User: I have an antibody Fv and its target, a chalcone isomerase domain-containing protein from Pseudoalteromonas.

Target: MQRVIFAFLMLLFSTQGFASTSTLVNQFIENPQQVGKTSRMTYLFWDVYDASLYAPQGVYSQDQPFVLALRYLRELDGKEIAKRSLKEIEKQGFTNSSQGERWLAEMEKIFPNVSKGTMLFGVRTPGGTTQFYQDKKLIGEVKDSEFTTRFFNIWLGEKTSEPAMRAELLGLK

Starting design: VH: QVQLVQSGAEVKKPGASVKVSCKAFGYIKRSDYIHWVRQAPGQGLEWVGWIALKSGETRYAQKFQGRVTMTRDTSISTAYMELSRLRSDDTAVYYCARERLDADGFTMSWGQGTMVTVSS VL: DIQMTQSPSSVSASVGDRVTIACQASQYIKNALNWYQQRPGKAPQLLIYAASNLSSGVPSRFSGSGSGTDFTLTINSLQPEDFATYYCQQIKREPLTFGGGTKLEIK

Modelled complex:
């Protein structure tokens, strides 16, 4: 009797989790599959977020549509997320401070405050723009191909500050 | 720099409770945690626990579990640590420290300390 | 619990010297280690976070290195104001334990 109840709960738990993530990503790109594995961003003793990369047929290309999914594991201010994003872009060699300030202002307008369980999606569109979603709601778009490249390179670029995370997201050895 | 101001020194008898306050001046961020760390006279530092200033989530060192309670009042930007069933080896300076993770990195700012003396 | 062992427990050095202080964790902590300076009668202050990152406002003569279980704080060109006790703290897993401290005495 107890084994039957346990098995039933495990099945419900598993299907709910995967269906929710897969259902949301399906709304953003065609035939999405996870490219590598879910990678956890950890800082000091805190887990910050889990990241997962999705692409059509699971094949990532910088010039093709993809989705970066972040599940936050702690509370952060959206404006601090935006400032950190610009700093990570600058760490990879971006030096145009006036354009950086414009990008910062756009991200500060778009990025919400997050808490444990908040799901944010960054979508590289077919047109080379960046759309941001919170769950299934579009919360903003940056129509700038250089922004799109540099923003996703925070996680996916060869000069990322988190090379182990990049390897996991991309399925590299 | 943020300023953390703690309540004044306390003298208590064994078995009593003490409640130390820590007021943070300046803007509170979601990333703000208040750590409590104590230092017995002539001894090293001992971590007691932390409280997330906005959410109120807490973590306590196992040694203090059941005797320590951490709370906060966000309207006055103040964290509290209450330690019950005091004994003489609880005599220490109790520090609060604000941990903040933001775009500029990690920072830690300390209060001045509160001496708690437990004697019969 | 993760035990933190600092060595030496005290050191005497002259102004201008290079001083190193070691900290060893009983378990793997990657880079989750902070260094603090505590001057007599004062609260501790953060020097180094995440093993090697200099806290804002800390002089560049301070540096941290190490990963895994073995960590080092280095003070290059020791100054009179560096007379203090230094603590490491692991921040990987609660309880967030401190080392026993290293008292630096200036000759």
């Amino acid at each position: 009797m107890q084994r039957v109840i346990f098995a039933f709960l495990m099945l419900l738990f598993s299907t709910q989790g995967f269906a929710s993530t897969s259902t949301l990503v399906n709304q953003f790109i065609e035939n999405p599959q996870q490219v590598g594995k879910t990678s956890r961003m950890t800082y000091l003793f805190w887990d910050v977020y889990d990241a997962s990369l999705y692409a059509p047929q699971g094949v990532y290309s910088q010039d093709q549509p993809f989705v970066l999914a972040l599940r936050y594991l702690r509370e952060l201010d959206g404006k601090e997320i935006a400032k950190r994003s610009l700093k990570e872009i600058e760490k990879q060699g971006f030096t145009n401070s006036s354009q950086g300030e414009r990008w910062l202002a756009e991200m500060e307008k778009i990025f919400p405050n997050v808490s444990k369980g908040t799901m944010l999606f960054g979508v590289r569109t077919p047109g080379g723009t960046t759309q941001f979603y919170q769950d299934k709601k579009l919360i903003g778009e940056v129509k700038d191909s250089e922004f799109t490249t540099r923003f996703f390179n925070i996680w996916l670029g060869e000069k990322t500050s988190e090379p182990a995370m990049r390897a996991e997201l991309l399925g590299l050895k | 720099q943020v300023q953390l101001v703690q309540s004044g020194a306390e003298v208590k008898k064994p078995g009593a409770s003490v409640k130390v306050s820590c007021k943070a001046f300046g803007y509170i961020k979601r990333s703000d945690y208040i750590h409590w760390v104590r230092q017995a006279p002539g001894q090293g530092l001992e971590w007691v626990g932390w409280i997330a200033l906005k959410s109120g989530e807490t973590r306590y060192a196992q040694k203090f579990q059941g005797r320590v309670t951490m709370t906060r009042d966000t309207s006055i930007s103040t964290a509290y640590m209450e330690l019950s069933r005091l004994r003489s080896d609880d005599t220490a300076v109790y520090y609060c420290a604000r941990e903040r993770l933001d775009a500029d990195g990690f920072t830690m700012s300390w209060g001045q300390g509160t001496m708690v003396t437990v004697s019969s | 619990d993760i035990q933190m062992t600092q060595s030496p427990s005290s050191v005497s050095a002259s102004v201008g010297d290079r001083v190193t202080i070691a900290c060893q964790a009983s378990q793997y902590i990657k880079n989750a280690l902070n260094w603090y300076q505590q001057r007599p009668g004062k609260a501790p202050q953060l020097l180094i976070y995440a093993a090697s990152n200099l806290s804002s406002g800390v002089p560049s003569r301070f540096s941290g290195s190490g990963s895994g279980t073995d960590f080092t704080l280095t003070i290059n060109s020791l100054q009179p104001e560096d007379f203090a006790t230094y603590y490491c703290q692991q921040i990987k897993r609660e309880p967030l334990t401190f080392g026993g401290g290293t008292k630096l005495e200036i000759k």

How does the design sit on the target?

Model: All the structures and binding effects I describe are computed predictions, not laboratory measurements. Binder residues carry HC or LC for heavy or light chain, and each chain is numbered sequentially.

The target offers a hydrophobic stretch, Y43, L44, F45 and W46, which meets HC Y33, W50, E99, L101 and F106 and LC Y49, I91 and L96. It also offers a charged patch, where HC R30 forms salt bridges with target E75 and D77, HC K29 with target E80, and HC D104 with target K87. This design is our first template, and any candidate that outranks the template replaces it.

User: Tell me plainly whether HC Y33N helps or harms binding.

Model: It is predicted to help. This CDR-H1 position rests against target W46 as either tyrosine or asparagine, so the contacts alone don't explain the gain. Possibly the smaller side chain fits more easily beside the tryptophan. This candidate becomes the template.

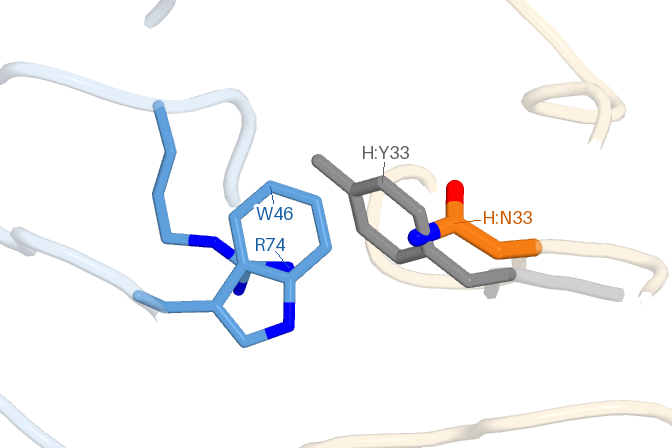
HC Y33N near target W46 and R74, with the old side chain gray, the new one orange and target residues blue. Throughout, dashed lines are the polar contacts of just the one model drawn; the text counts only contacts that most of the models share.

User: Should I prioritize HC A103R when choosing which binders to make?

Model: No, predicted binding falls sharply. In CDR-H3, HC A103 lies against K83, R84 and K87 of a target helix, with backbone hydrogen bonds to target E80 and R84. With arginine, the binder cannot be placed reliably. A long, positive side chain probably meets both crowding and repulsion there. The template keeps alanine.

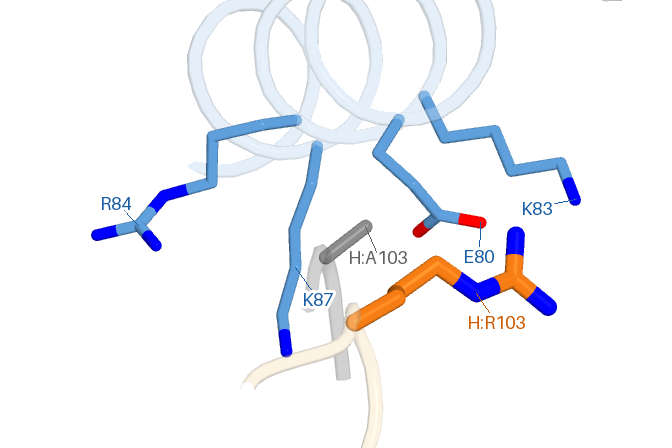
HC A103R with target E80, K83, R84 and K87.

User: Does HC R30L leave binding unchanged?

Model: No, modelled binding goes down. Leucine at this CDR-H1 position still touches target E75, L76, D77 and N113 and keeps the backbone hydrogen bond to D77. The salt bridges to target E75 and D77 disappear, which suggests that this acidic loop favors a positive partner. Arginine stays.

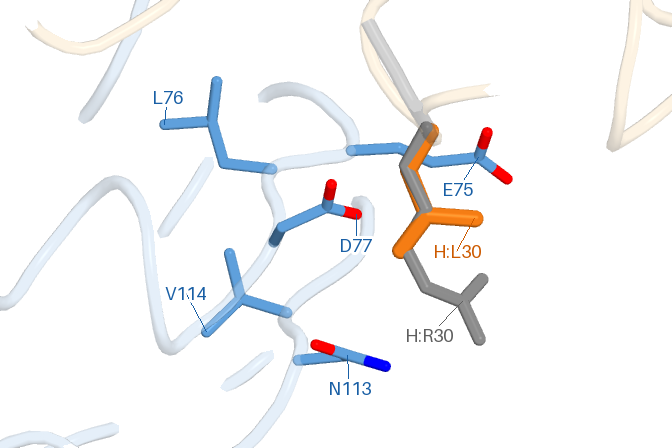
HC R30L beside target E75, L76, D77 and N113.

User: Indicate whether HC R30L/D102P raises, lowers or preserves binding.

Model: It lowers predicted binding. HC L30 retains only its packing against target E75 and N113. In CDR-H3, proline removes the negative charge that HC D102 holds near target E80, but it only grazes target E80 and R84. Nearby, HC D104 loses its salt bridge to target K87. Any relief from repulsion seems too small to cover these losses, and neither substitution is kept.

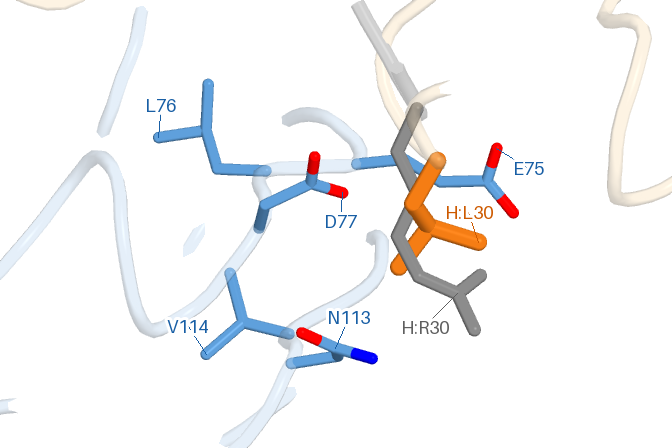
HC R30L, from the paired candidate, with target E75, D77 and N113.

User: After LC I91V, does the binder hold the target more or less avidly?

Model: Apparently neither, as computed binding is about the same. Isoleucine at this CDR-L3 position touches target L44 and F45, while the shorter valine reaches only F45. Its contact with L44 therefore looks dispensable. The template stands.

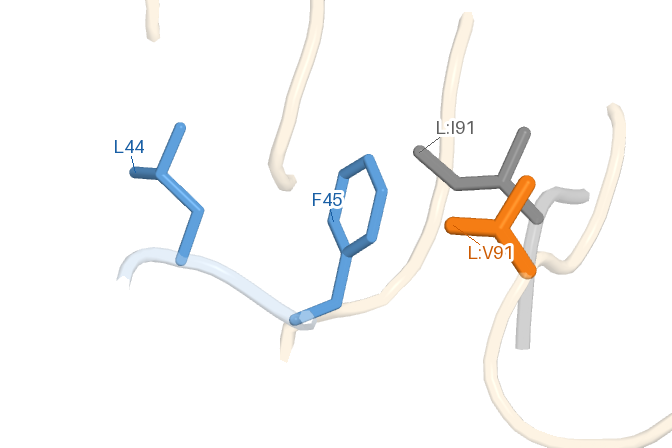
LC I91V next to target L44 and F45.

User: Does HC F106V help or harm?

Model: It harms binding in the prediction. Valine still meets target Y43 and L44 from CDR-H3, as phenylalanine does, but HC E99 loses a hydrogen bond to target W46. The larger ring may fill this space better and support the surrounding loop. The template keeps phenylalanine.

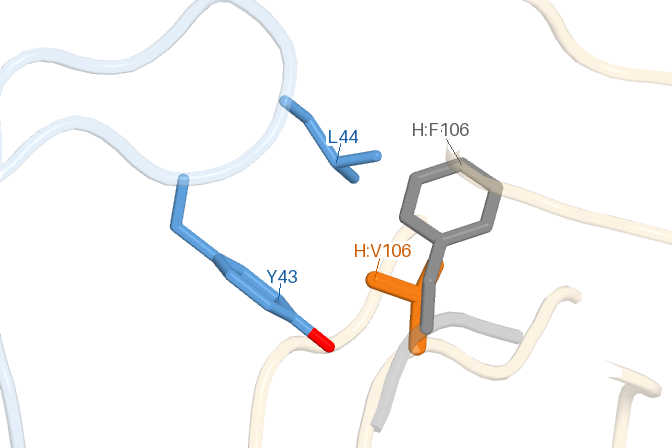
HC F106V with target Y43 and L44.

User: Is LC A50W a substitution to prioritize?

Model: No, binding is expected to fall steeply. The alanine in CDR-L2 sits against target L44, and the tryptophan candidate has no dependable modelled position. A space that suits a methyl group likely cannot take an indole ring. Alanine stays.

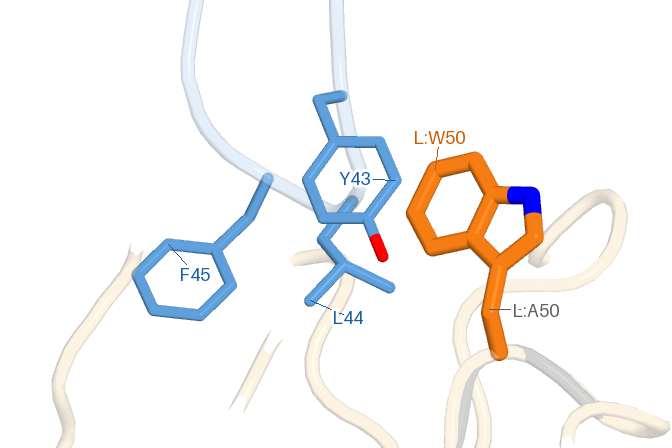
LC A50W laid onto the template's pose, near target Y43, L44 and F45.

User: Is binding unchanged by HC N33M?

Model: Yes, the prediction is essentially unchanged. Methionine keeps asparagine's contact with target W46 and also reaches F45, without evident benefit. Since a polar and a hydrophobic side chain do equally well, the earlier gain here may come from removing tyrosine's rigid bulk. The template keeps asparagine.

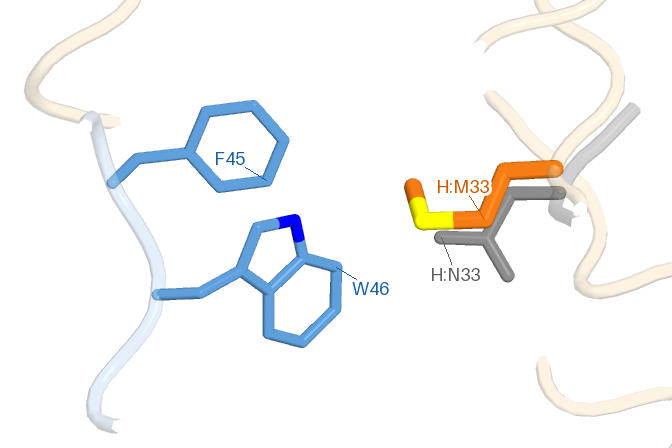
HC N33M beside target F45 and W46.

User: Does HC S31F/F106V raise, lower or preserve binding?

Model: It greatly lowers predicted binding. In the template, HC S31 of CDR-H1 brushes target R74, E75 and L76, and HC F106 lies against target Y43 and L44. The candidate yields no trustworthy arrangement. HC F106V alone costs less, so phenylalanine at HC 31 appears to add harm, perhaps by crowding that largely polar loop. Neither is kept.

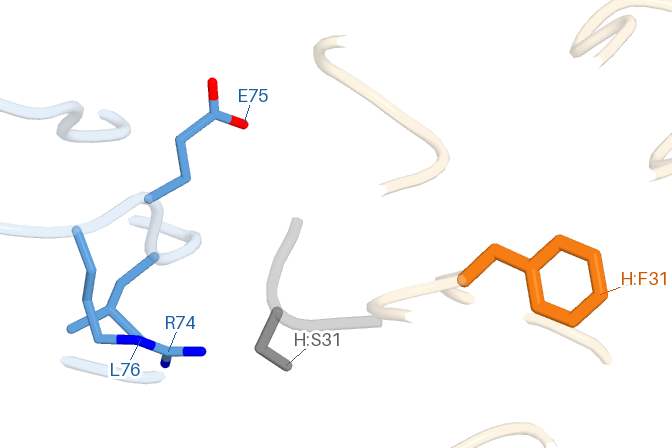
HC S31F laid onto the template's pose, by target R74, E75 and L76.

User: With HC F106Y/LC I91L, is binding more or less avid?

Model: More avid, the prediction suggests. HC Y106 contacts target L44 and F45, where phenylalanine contacts Y43 and L44. LC L91 keeps target F45 and lets go of L44. Elsewhere, LC A32 gains contact with target F45, and HC A103 loses contact with target K87. A better fit around F45 may explain the gain, though neither substitution can be credited separately. Both enter the template.

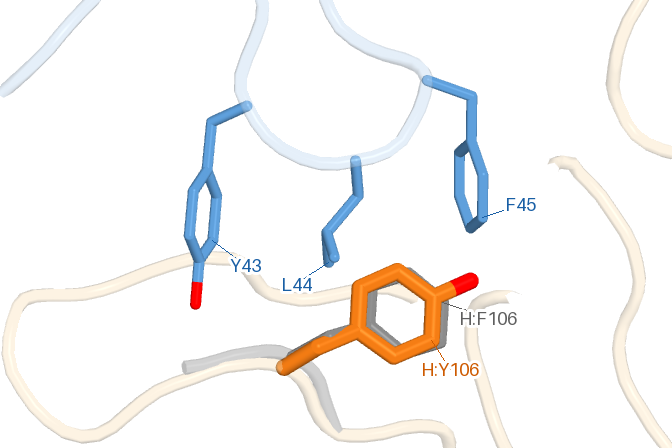
HC F106Y with target Y43, L44 and F45.

User: Plainly, does HC R30T help or harm?

Model: It harms modelled binding badly. Arginine lies along target E75, L76, D77 and N113, with a salt bridge and a backbone hydrogen bond to D77. Threonine offers only a hydrogen bond to target D77. Losing reach as well as charge may be why the drop is larger than with leucine, although the templates differ. Arginine stays.

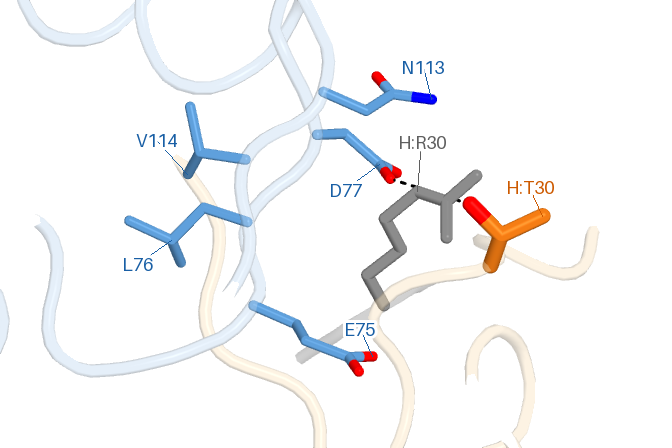
HC R30T near target E75, L76, D77 and N113.

User: Should HC E99L be high on my list to make?

Model: Yes, predicted binding rises. In the template, this CDR-H3 glutamate touches target W46, whereas leucine touches both F45 and W46. HC H35 and W50 also come against target F45, and HC N33 against target W46. Meanwhile, HC D102 no longer sits by the like-charged target E80, and HC A103 loses its backbone hydrogen bond to that residue. Burying a charge is costly, so leucine plausibly suits these aromatic neighbors better. This candidate becomes the template.

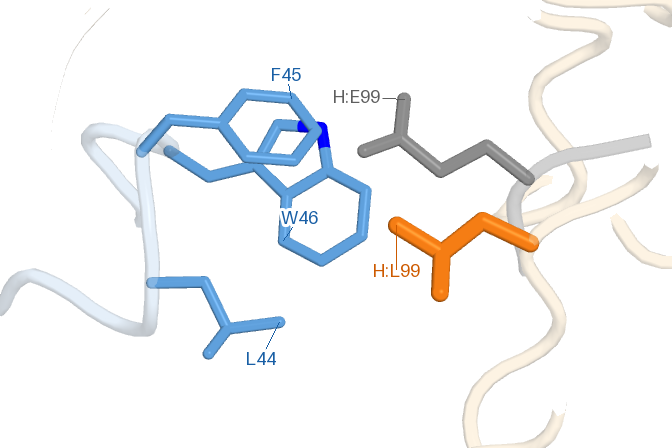
HC E99L beside target L44, F45 and W46.

User: Does HC K29Y leave binding as it is?

Model: No, computed binding goes down. Either side chain touches target E80 from CDR-H1, but with tyrosine the binder shifts. HC N33 parts from target W46, HC W50 parts from target F45, and HC S55 loses a backbone hydrogen bond to target E75. HC A103 regains its bond to target E80, but acidic HC D102 returns there too. Lysine's charge may help position the binder on this acidic surface, and the template keeps it.

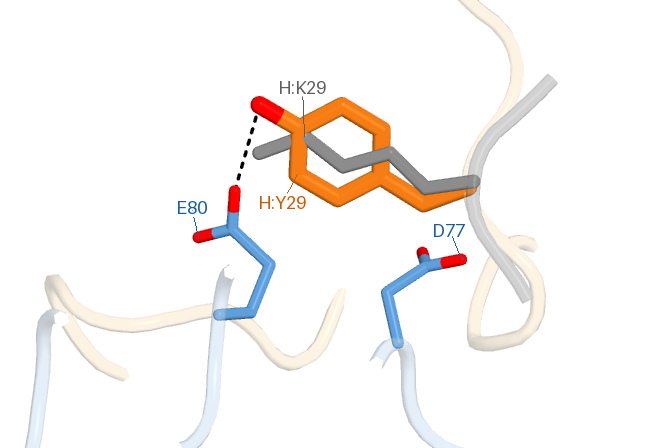
HC K29Y with target D77 and E80.

User: Say whether HC G105M/LC L91Y raises, lowers or preserves binding.

Model: It lowers expected binding severely. HC G105 in CDR-H3 just skims target Y43, while LC L91 packs against target F45 and hydrogen bonds with it backbone to backbone. The candidate cannot be positioned with confidence. Both substitutions add bulk, and replacing glycine also restricts the backbone, so either could be responsible. The template stands.

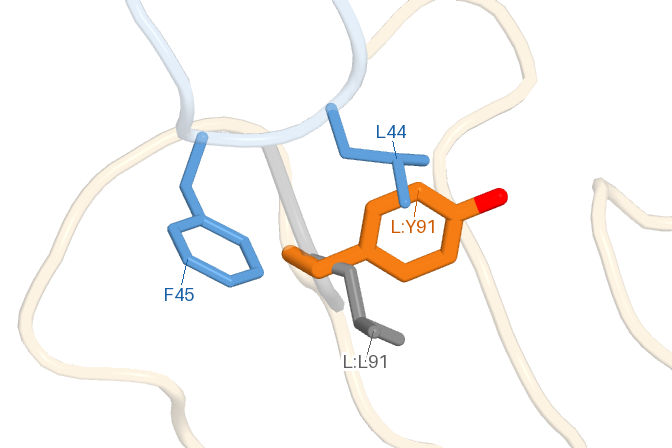
LC L91Y laid onto the template's pose, near target L44 and F45.

User: After LC L91W, does it bind more or less avidly?

Model: Far less avidly, by the prediction. Tryptophan touches target L44 as well as F45, but leucine's backbone hydrogen bond with F45 is gone. HC H35 and W50 also lose target F45, and HC S55 loses its backbone bond to target E75. HC D102 again approaches target E80, and HC A103 bonds to it. The large ring seems to pry apart the surrounding fit, so leucine stays.

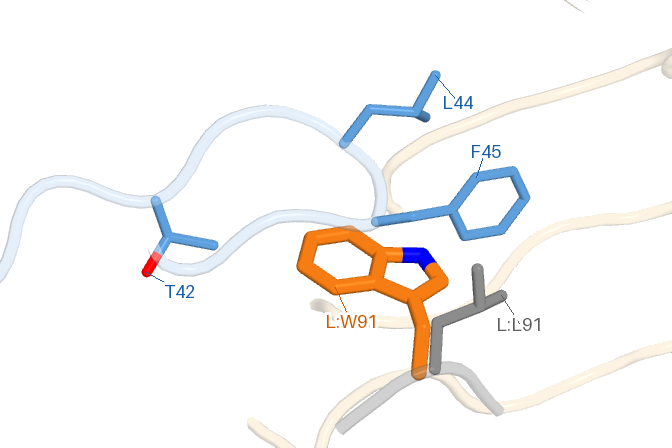
LC L91W with target T42, L44 and F45, the template laid onto the candidate's pose.

User: Is LC K92F a help or a harm?

Model: Neither, really, as predicted binding hardly moves. This CDR-L3 lysine makes only glancing contact with target T42, L44 and F45, and phenylalanine does likewise with L44 and F45. The position appears peripheral, and the template keeps lysine.

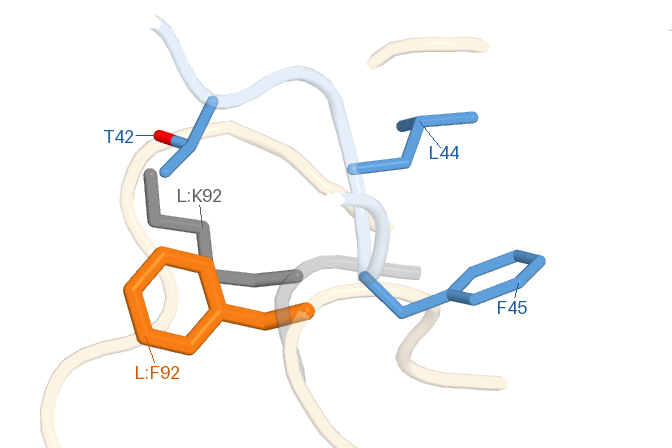
LC K92F near target T42, L44 and F45.

User: Which candidate is best overall?

Model: The one carrying HC Y33N/E99L/F106Y and LC I91L. Its predicted binding is far better than the starting design's, and its interface is modelled with confidence.

Final design: VH: QVQLVQSGAEVKKPGASVKVSCKAFGYIKRSDNIHWVRQAPGQGLEWVGWIALKSGETRYAQKFQGRVTMTRDTSISTAYMELSRLRSDDTAVYYCARLRLDADGYTMSWGQGTMVTVSS VL: DIQMTQSPSSVSASVGDRVTIACQASQYIKNALNWYQQRPGKAPQLLIYAASNLSSGVPSRFSGSGSGTDFTLTINSLQPEDFATYYCQQLKREPLTFGGGTKLEIK

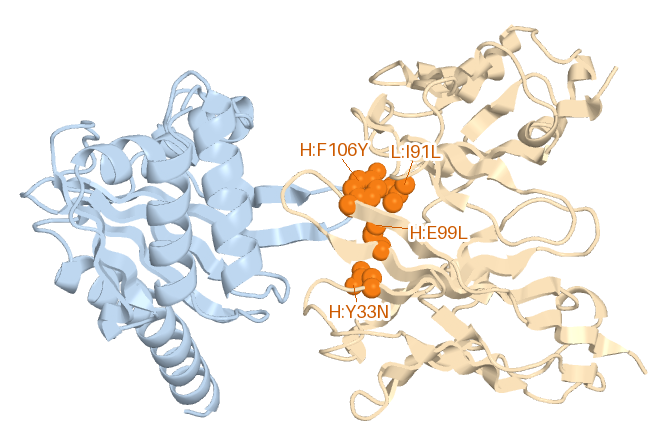
The whole final complex, with the target pale blue, the binder pale orange and side chains that differ from the start as orange spheres.

User: What does this target want from a binder?

Model: The predictions favor a close, largely hydrophobic fit around target Y43 through W46. Target F45 is central, surrounded by HC H35, W50 and L99 and LC L91, E94 and L96, while HC L101 meets target Y43 and W46. They prefer leucine to glutamate at HC 99, asparagine or methionine to tyrosine at HC 33, an aromatic ring at HC 106 and a modest aliphatic side chain at LC 91.

At the charged patch, they favor keeping HC R30 by target D77 and HC K29 by target E80. The best design also pairs HC D104 with target K87 and LC K30 with target E162.

They argue against removing the positive side chains at HC 29 and 30, placing arginine at HC 103 against the basic helix, or putting large rings at LC 50, LC 91 and probably HC 31.